The target is a fasciclin domain-containing protein from Euhalothece natronophila, possibly just one domain of it.

Target sequence: MAEAEEPEMDAEEAEAEEPEMDVEEAEAKDLVTLAQNEEDFSTLVAAVETAGLVETLQGEGPFTVFAPTDEAFDALPEGVLEFLLEPENQDLLERILTYHVVEGNIMSTDLETGSIESLGGGIAINVSEEGVKINNADVVQADVEASNGTVHIIDTVLAPAGFLQTVEERMN

The starting design is an 82-residue helical minibinder: SEEELEELEEELEKLEIKYYFYYRNYGQLLQYLEVFYEENKDIISEETYELMYRRFEALANAKLAEIEFLIFKARRKIKKLQ

The two are predicted to dock like this:
Amino acid sequence: MAEAEEPEMDAEEAEAEEPEMDVEEAEAKDLVTLAQNEEDFSTLVAAVETAGLVETLQGEGPFTVFAPTDEAFDALPEGVLEFLLEPENQDLLERILTYHVVEGNIMSTDLETGSIESLGGGIAINVSEEGVKINNADVVQADVEASNGTVHIIDTVLAPAGFLQTVEERMN
Amino acid sequence: SEEELEELEEELEKLEIKYYFYYRNYGQLLQYLEVFYEENKDIISEETYELMYRRFEALANAKLAEIEFLIFKARRKIKKLQ
Repeated sequence: MAEAEEPEMDAEEAEAEEPEMDVEEAEAKDLVTLAQNEEDFSTLVAAVETAGLVETLQGEGPFTVFAPTDEAFDALPEGVLEFLLEPENQDLLERILTYHVVEGNIMSTDLETGSIESLGGGIAINVSEEGVKINNADVVQADVEASNGTVHIIDTVLAPAGFLQTVEERMN
Repeated sequence: SEEELEELEEELEKLEIKYYFYYRNYGQLLQYLEVFYEENKDIISEETYELMYRRFEALANAKLAEIEFLIFKARRKIKKLQ
């Protein structure tokens, strides 16, 4: 029964610094404010503002957001992000952004292999010993809590089936 | 380069064949699920059917979207080389 898991150096730099700071501050801030305070989400914030979704995501919620990093947005095909950010394409921008939003407060422990319904359609969930996969995206940091919801950070922008085909047709 | 263009065009053709294969077969699978449910309503609850349908549909759409991304990317690269 005795575990060697008890030598708690209280190495605040390793354990307390990263999770404590993020979790405690996240619980005080809504989803949008939390994203605005992080450098890794500058593209997501700009997209949310451009789509006119700030007030929606600052609402009562609760919401669960699968938040792509700036690196995830950089992996989109060349020109796609810039195209989506044009005023004529706000409908497409809103469509892809709402696909990342689920009504409800879903912690990683609540996720099961199967599917969930986002505001933009169904999303496949795979939970394994290797982690949580959202469609083809990996969750790189889970359970970042905001006052009105939960954020799961993902490494790939989620797109519903047919979305990129629609974008390509409109770009041509 | 001409060699790079030919490789991309071959890759694109393989991706398009793969997309069509998955699109058609996933669509058929969902259709069979619906027919099976309609013929077995006494055994399969609507709730169970809807759960199975949503799971298969989400998995199918995730796979189709992944292939769409690869096709889009290949087409953009080919356009730049032409």

The binder lays its second helix across the target. R55, A58 and L59 meet target strand residues G114 and A124, while N61, A62 and E68 meet target loops at N135, A161 and G162. F69 and F72 cover a largely nonpolar target patch around P77 and L164. R75 and K80 form salt bridges with target E168 and E78, respectively.

All structures and outcomes here are computed, not measured. Each mutant is made from, and compared with, the best design so far, called the reference.

Q: Are A58W and E66H worth making in the binder?

A: Probably not; binding is predicted to fall sharply. In the reference, A58 rests against target A124 and E66 grazes target N136. The mutant cannot be placed reliably. Tryptophan may overfill the alanine's space, but either change could be responsible.

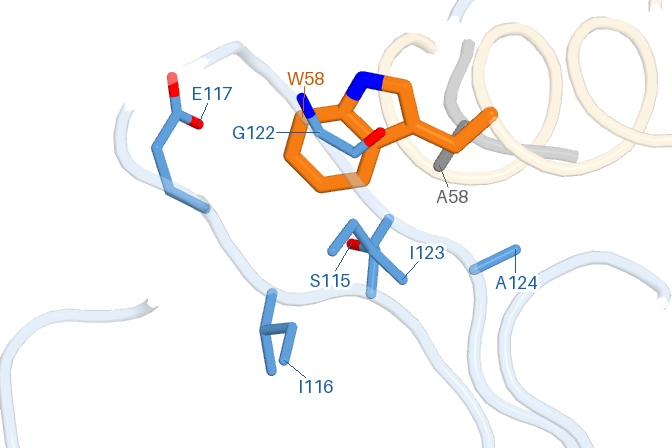
A58W near target I123 and A124, with the old side chain gray, the new one orange and target residues blue. Only one of the repeated predictions is pictured each time, with dashes for its possible hydrogen bonds; the text follows the consensus of the predictions, so the two can differ.

Q: If R54F with N61G were built, would it beat the reference?

A: Probably not; it is expected to fall short. F54 lies along target S115 to E117, which arginine only skimmed. However, G61 nearly loses target A161, and A58 shifts from target A124 to G122. Glycine may also loosen the helix.

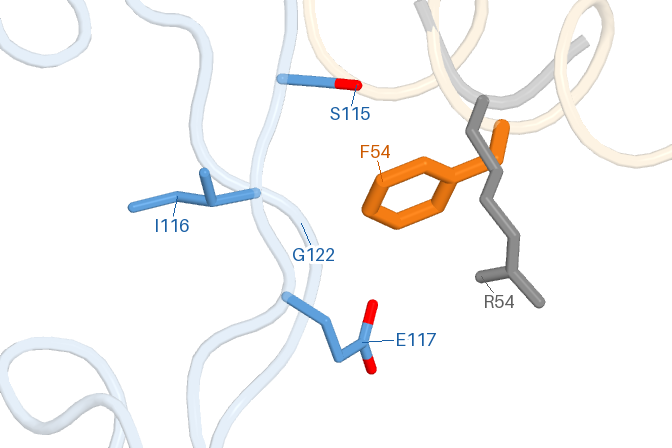
R54F beside target S115, I116, E117 and G122.

Q: Should E68Q, F72R and R75A go into affinity maturation?

A: No; predicted binding drops steeply. No dependable pose emerges. Together they alter E68's hydrogen-bonding group at the target G162 backbone, put a charge where F72 met nonpolar side chains, and remove the salt bridge to target E168. Their separate costs are unknown.

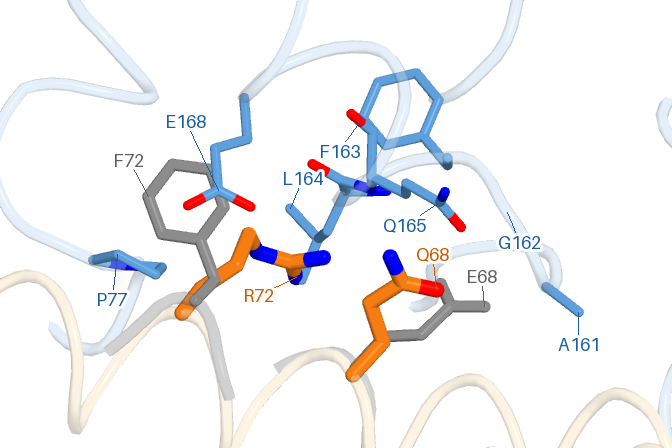
F72R and E68Q laid onto the reference pose, near target P77, G162 and E168.

Q: Do A62W and F69V enhance binding?

A: No, they reduce predicted binding. W62 reaches target N136 as well as N135, and N61 gains hydrogen bonds to the target backbone. But the shorter V69 loses target A75 and L76, and F72 loses target L164 and V167. Thinner nonpolar coverage may outweigh the gains.

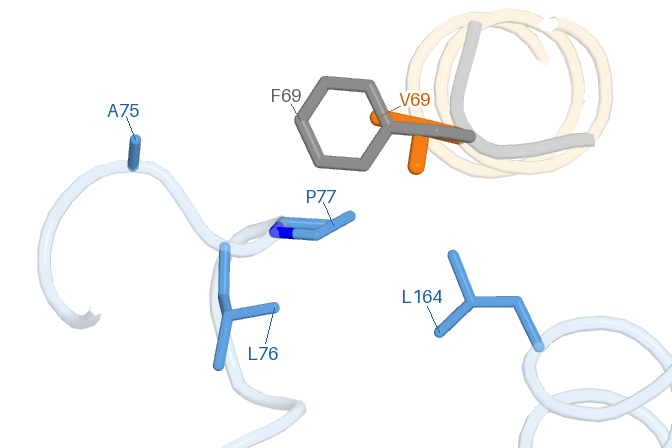
F69V beside target A75, L76, P77 and L164.

Q: Is it worth trying E66Q with R76Q?

A: Probably, yes; a gain in binding is predicted. Q66 settles against target N136, and A62 gains a backbone hydrogen bond there. Where R76 made only glancing contact, Q76 lies against target P77 and E78 and hydrogen-bonds to E78's backbone. Neutral amides seem to suit these loops, although F72 loses target V167. This mutant becomes the reference.

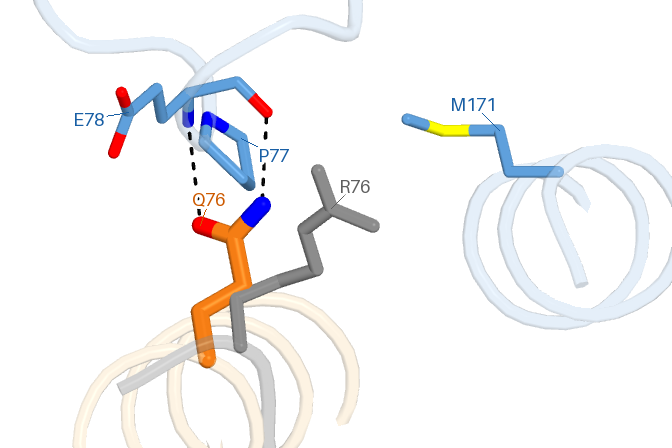
R76Q near target P77, E78 and M171.

Q: Would a mutant with F72W and K80A outdo the reference?

A: Probably not; it is expected to fall far short. Its position on the target is uncertain. Tryptophan may be too large for F72's site between target P77, V80 and L164, and alanine cannot keep the salt bridge to target E78.

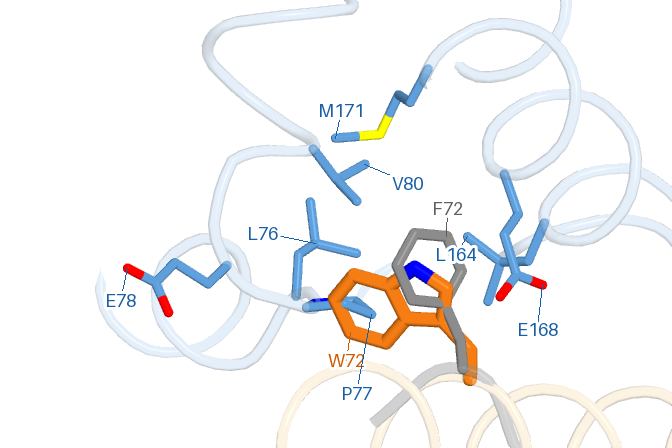
F72W laid onto the reference pose, near target P77, V80 and L164.

Q: Do R55I and K80L belong in affinity maturation?

A: They are optional; predicted binding seems unaffected. I55 touches target G114 as arginine did, while L80 gives up the salt bridge to target E78. That bridge therefore looks dispensable, unless I55 compensates. The reference stays.

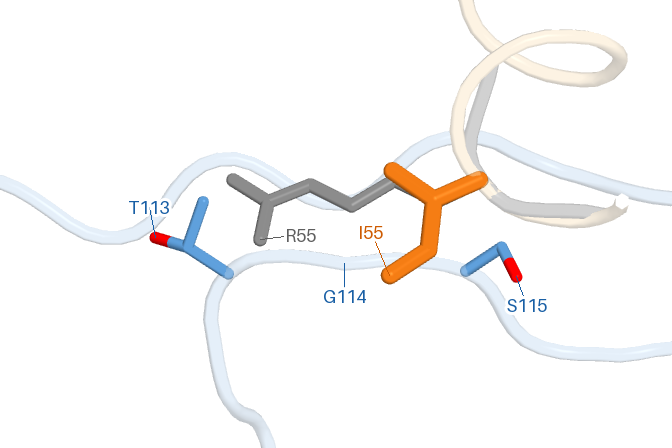
R55I beside target T113, G114 and S115.

Q: Does pairing R55F with N61S strengthen binding?

A: Yes, modelled binding improves. F55 covers target T113 as well as G114, where the lack of a glycine side chain may welcome a flat ring. S61 swaps asparagine's simple contact with target A161 for a hydrogen bond to its backbone, and L64 now meets A161 too. Both changes are carried forward.

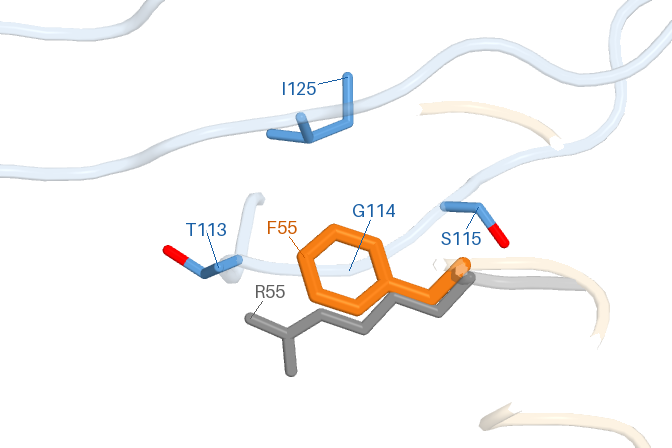
R55F near target T113, G114 and I125.

Q: Would F55H and F72M be worthwhile?

A: Not for binding; no real difference is expected. H55 keeps target G114 but loses T113. M72 keeps target P77, V80 and E168 but loses L164. Flexible, nonpolar methionine seems a fair substitute for the ring. Neither change is kept.

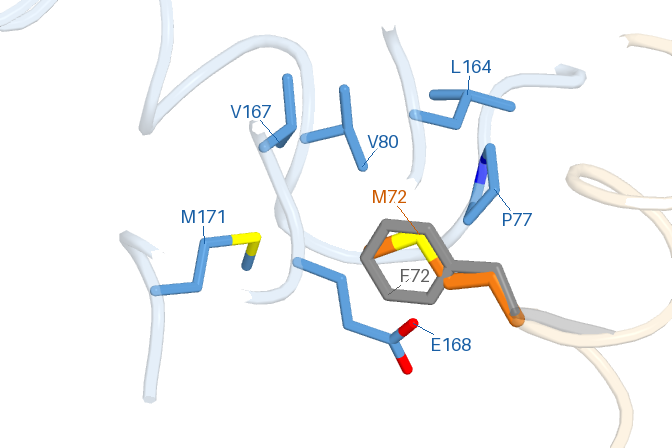
F72M among target P77, V80, L164 and E168.

Q: Assuming F55N with E68S were made, would it bind better?

A: Probably not; it is predicted to do far worse. No reliable placement is found. Reference E68 lies along target A161, G162 and Q165 and hydrogen-bonds to the G162 backbone, a reach serine probably lacks. Asparagine also removes the ring covering target T113.

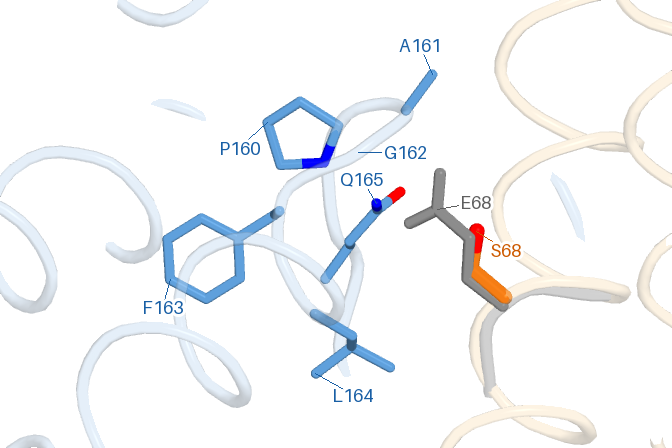
E68S near target A161, G162 and Q165.

Q: Should Q66M and E68S be taken into affinity maturation?

A: No; they are predicted to undermine binding badly. Again the pose is unresolved. Methionine removes the amide beside target N136, but the change shared with the previous mutant is E68S. That casts suspicion on losing the glutamate, without isolating it.

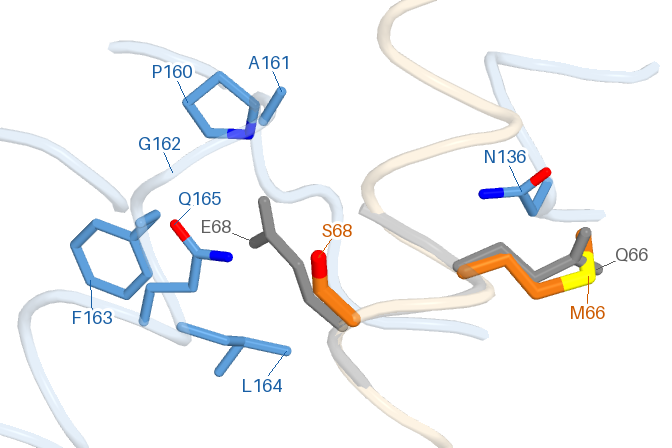
E68S and Q66M laid onto the reference pose, near target N136 and G162.

Q: Do Y19F, F55W and A65E improve binding?

A: No, computed binding weakens. F19, in the first helix, lacks the hydroxyl that bonded to target Q165. W55 reaches the same target residues as F55. E65 gains a hydrogen bond to target N136, but E68 loses target A161 and Q165, so the larger residue at 65 may disturb its neighbor.

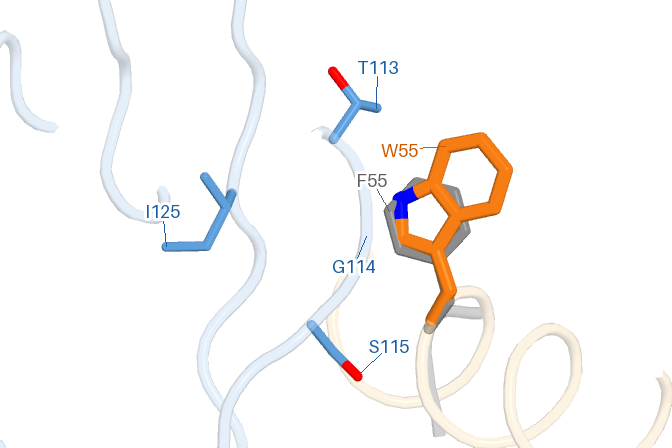
F55W near target T113, G114 and I125.

Q: Is the combination of Q66N, E68T and F69L worth making?

A: Probably not; a large loss of binding is predicted. The mutant finds no convincing position. All three side chains shrink, which may pull them away from target N136, G162 and L76, respectively. Like the other mutants lacking E68, it carries further changes that could share the blame.

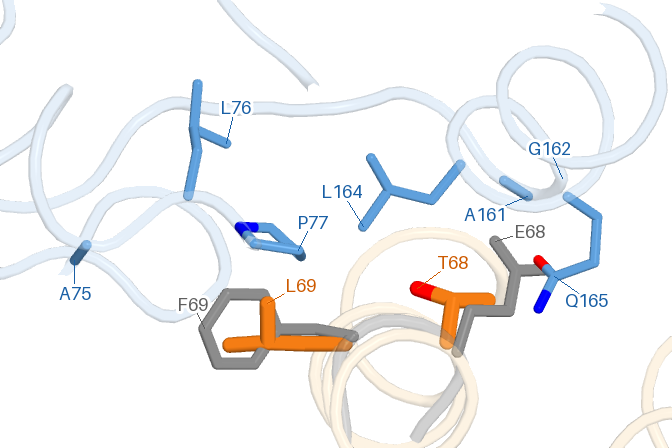
F69L and E68T beside target L76, P77, G162 and L164.

Q: If Y23Q, L51K and F69M were combined, would they beat the reference?

A: Most likely, yes; stronger binding is predicted. Position 23 stays clear of the target, and K51 only brushes target S115. M69 keeps target L76, P77 and L164 but loses A75. Methionine may fit the patch more easily, though the contacts do not explain the gain. All three changes enter the reference.

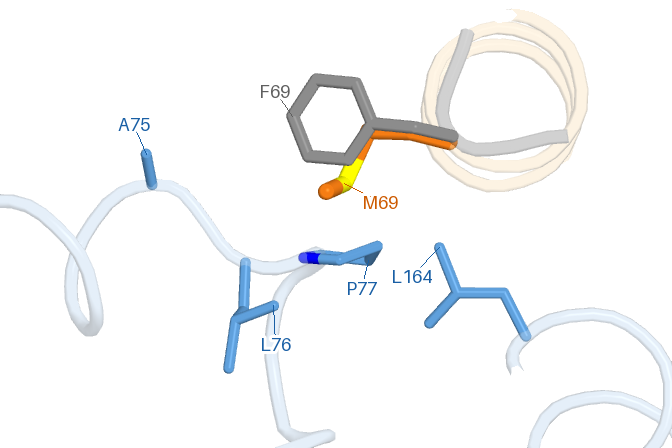
F69M beside target A75, L76, P77 and L164.

Q: Should affinity maturation include L64W and K73Y?

A: No; expected binding falls a long way. W64 still touches target A161. Y73, like lysine, lies against target P77 and hydrogen-bonds to the target A75 backbone. The contacts offer no explanation, though the added bulk could be a problem.

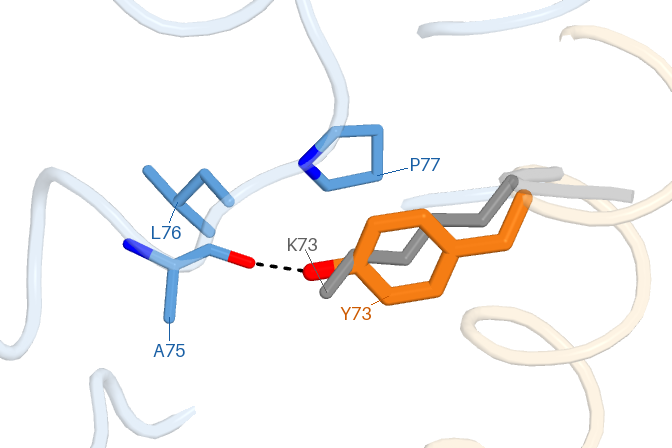
K73Y beside target A75, L76 and P77.

Q: Do Y53K and L59Q enhance binding?

A: No, predicted binding is essentially unaltered. Neither residue at 53 holds on to the target. L59 rested on target A124, whereas Q59 only skims A124 and N126, suggesting that this contact contributes little. The reference stays.

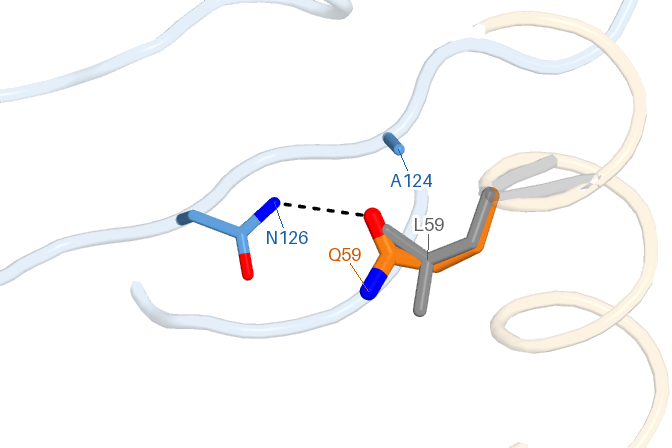
L59Q near target A124 and N126.

Q: Are L64R and F72V worth a try?

A: Probably not; binding is predicted to decline. R64 keeps target A161, but the short V72 loses target V80 and M171, probably leaving the patch underfilled. F55 picks up target N126, while Y19 loses its hydrogen bond to target Q165.

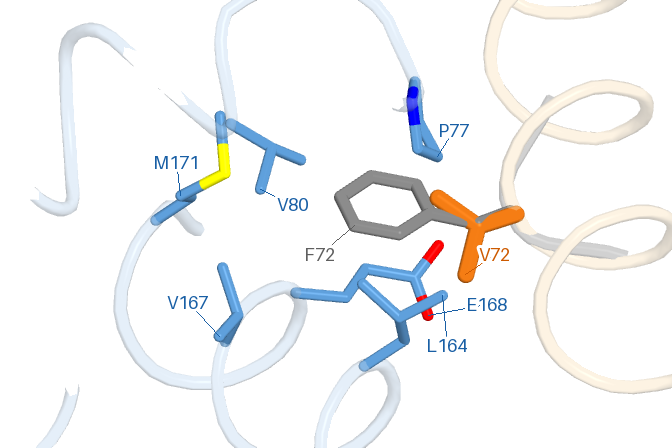
F72V near target P77, V80, E168 and M171.

The best design is thus the mutant that added Y23Q, L51K and F69M to the earlier E66Q, R76Q, R55F and N61S. It is predicted to bind far better than the start, with a confidently modelled interface.

Final sequence: SEEELEELEEELEKLEIKYYFYQRNYGQLLQYLEVFYEENKDIISEETYEKMYRFFEALASAKLAQIEMLIFKARQKIKKLQ

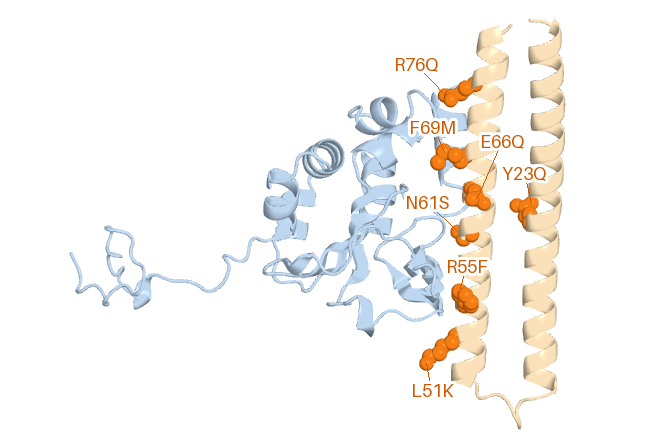
The final complex, with the target pale blue, the binder pale orange and side chains that differ from the start as orange spheres.

What does this target want from a binder? Since changes always came in groups, each preference is an inference. The predictions favor sizeable nonpolar side chains, phenylalanine or methionine, at binder positions 69 and 72, covering the target patch around P77, V80 and L164. They also favor glutamate at 68, bonded to the target G162 backbone; every mutant without it fares far worse.

Along the target's loops, they favor neutral hydrogen-bonding groups: serine at 61 for A161, glutamine at 66 for N136, glutamine at 76 for E78, and tyrosine at 19 for Q165. Phenylalanine suits position 55 over target T113 and G114, while positions 53, 59 and 80 appear tolerant.

The predictions argue for keeping A58, L64, K73 and R75, and for avoiding glycine at 61, valine at 69 or 72, arginine at 72, and tryptophan at 58, 64 or 72.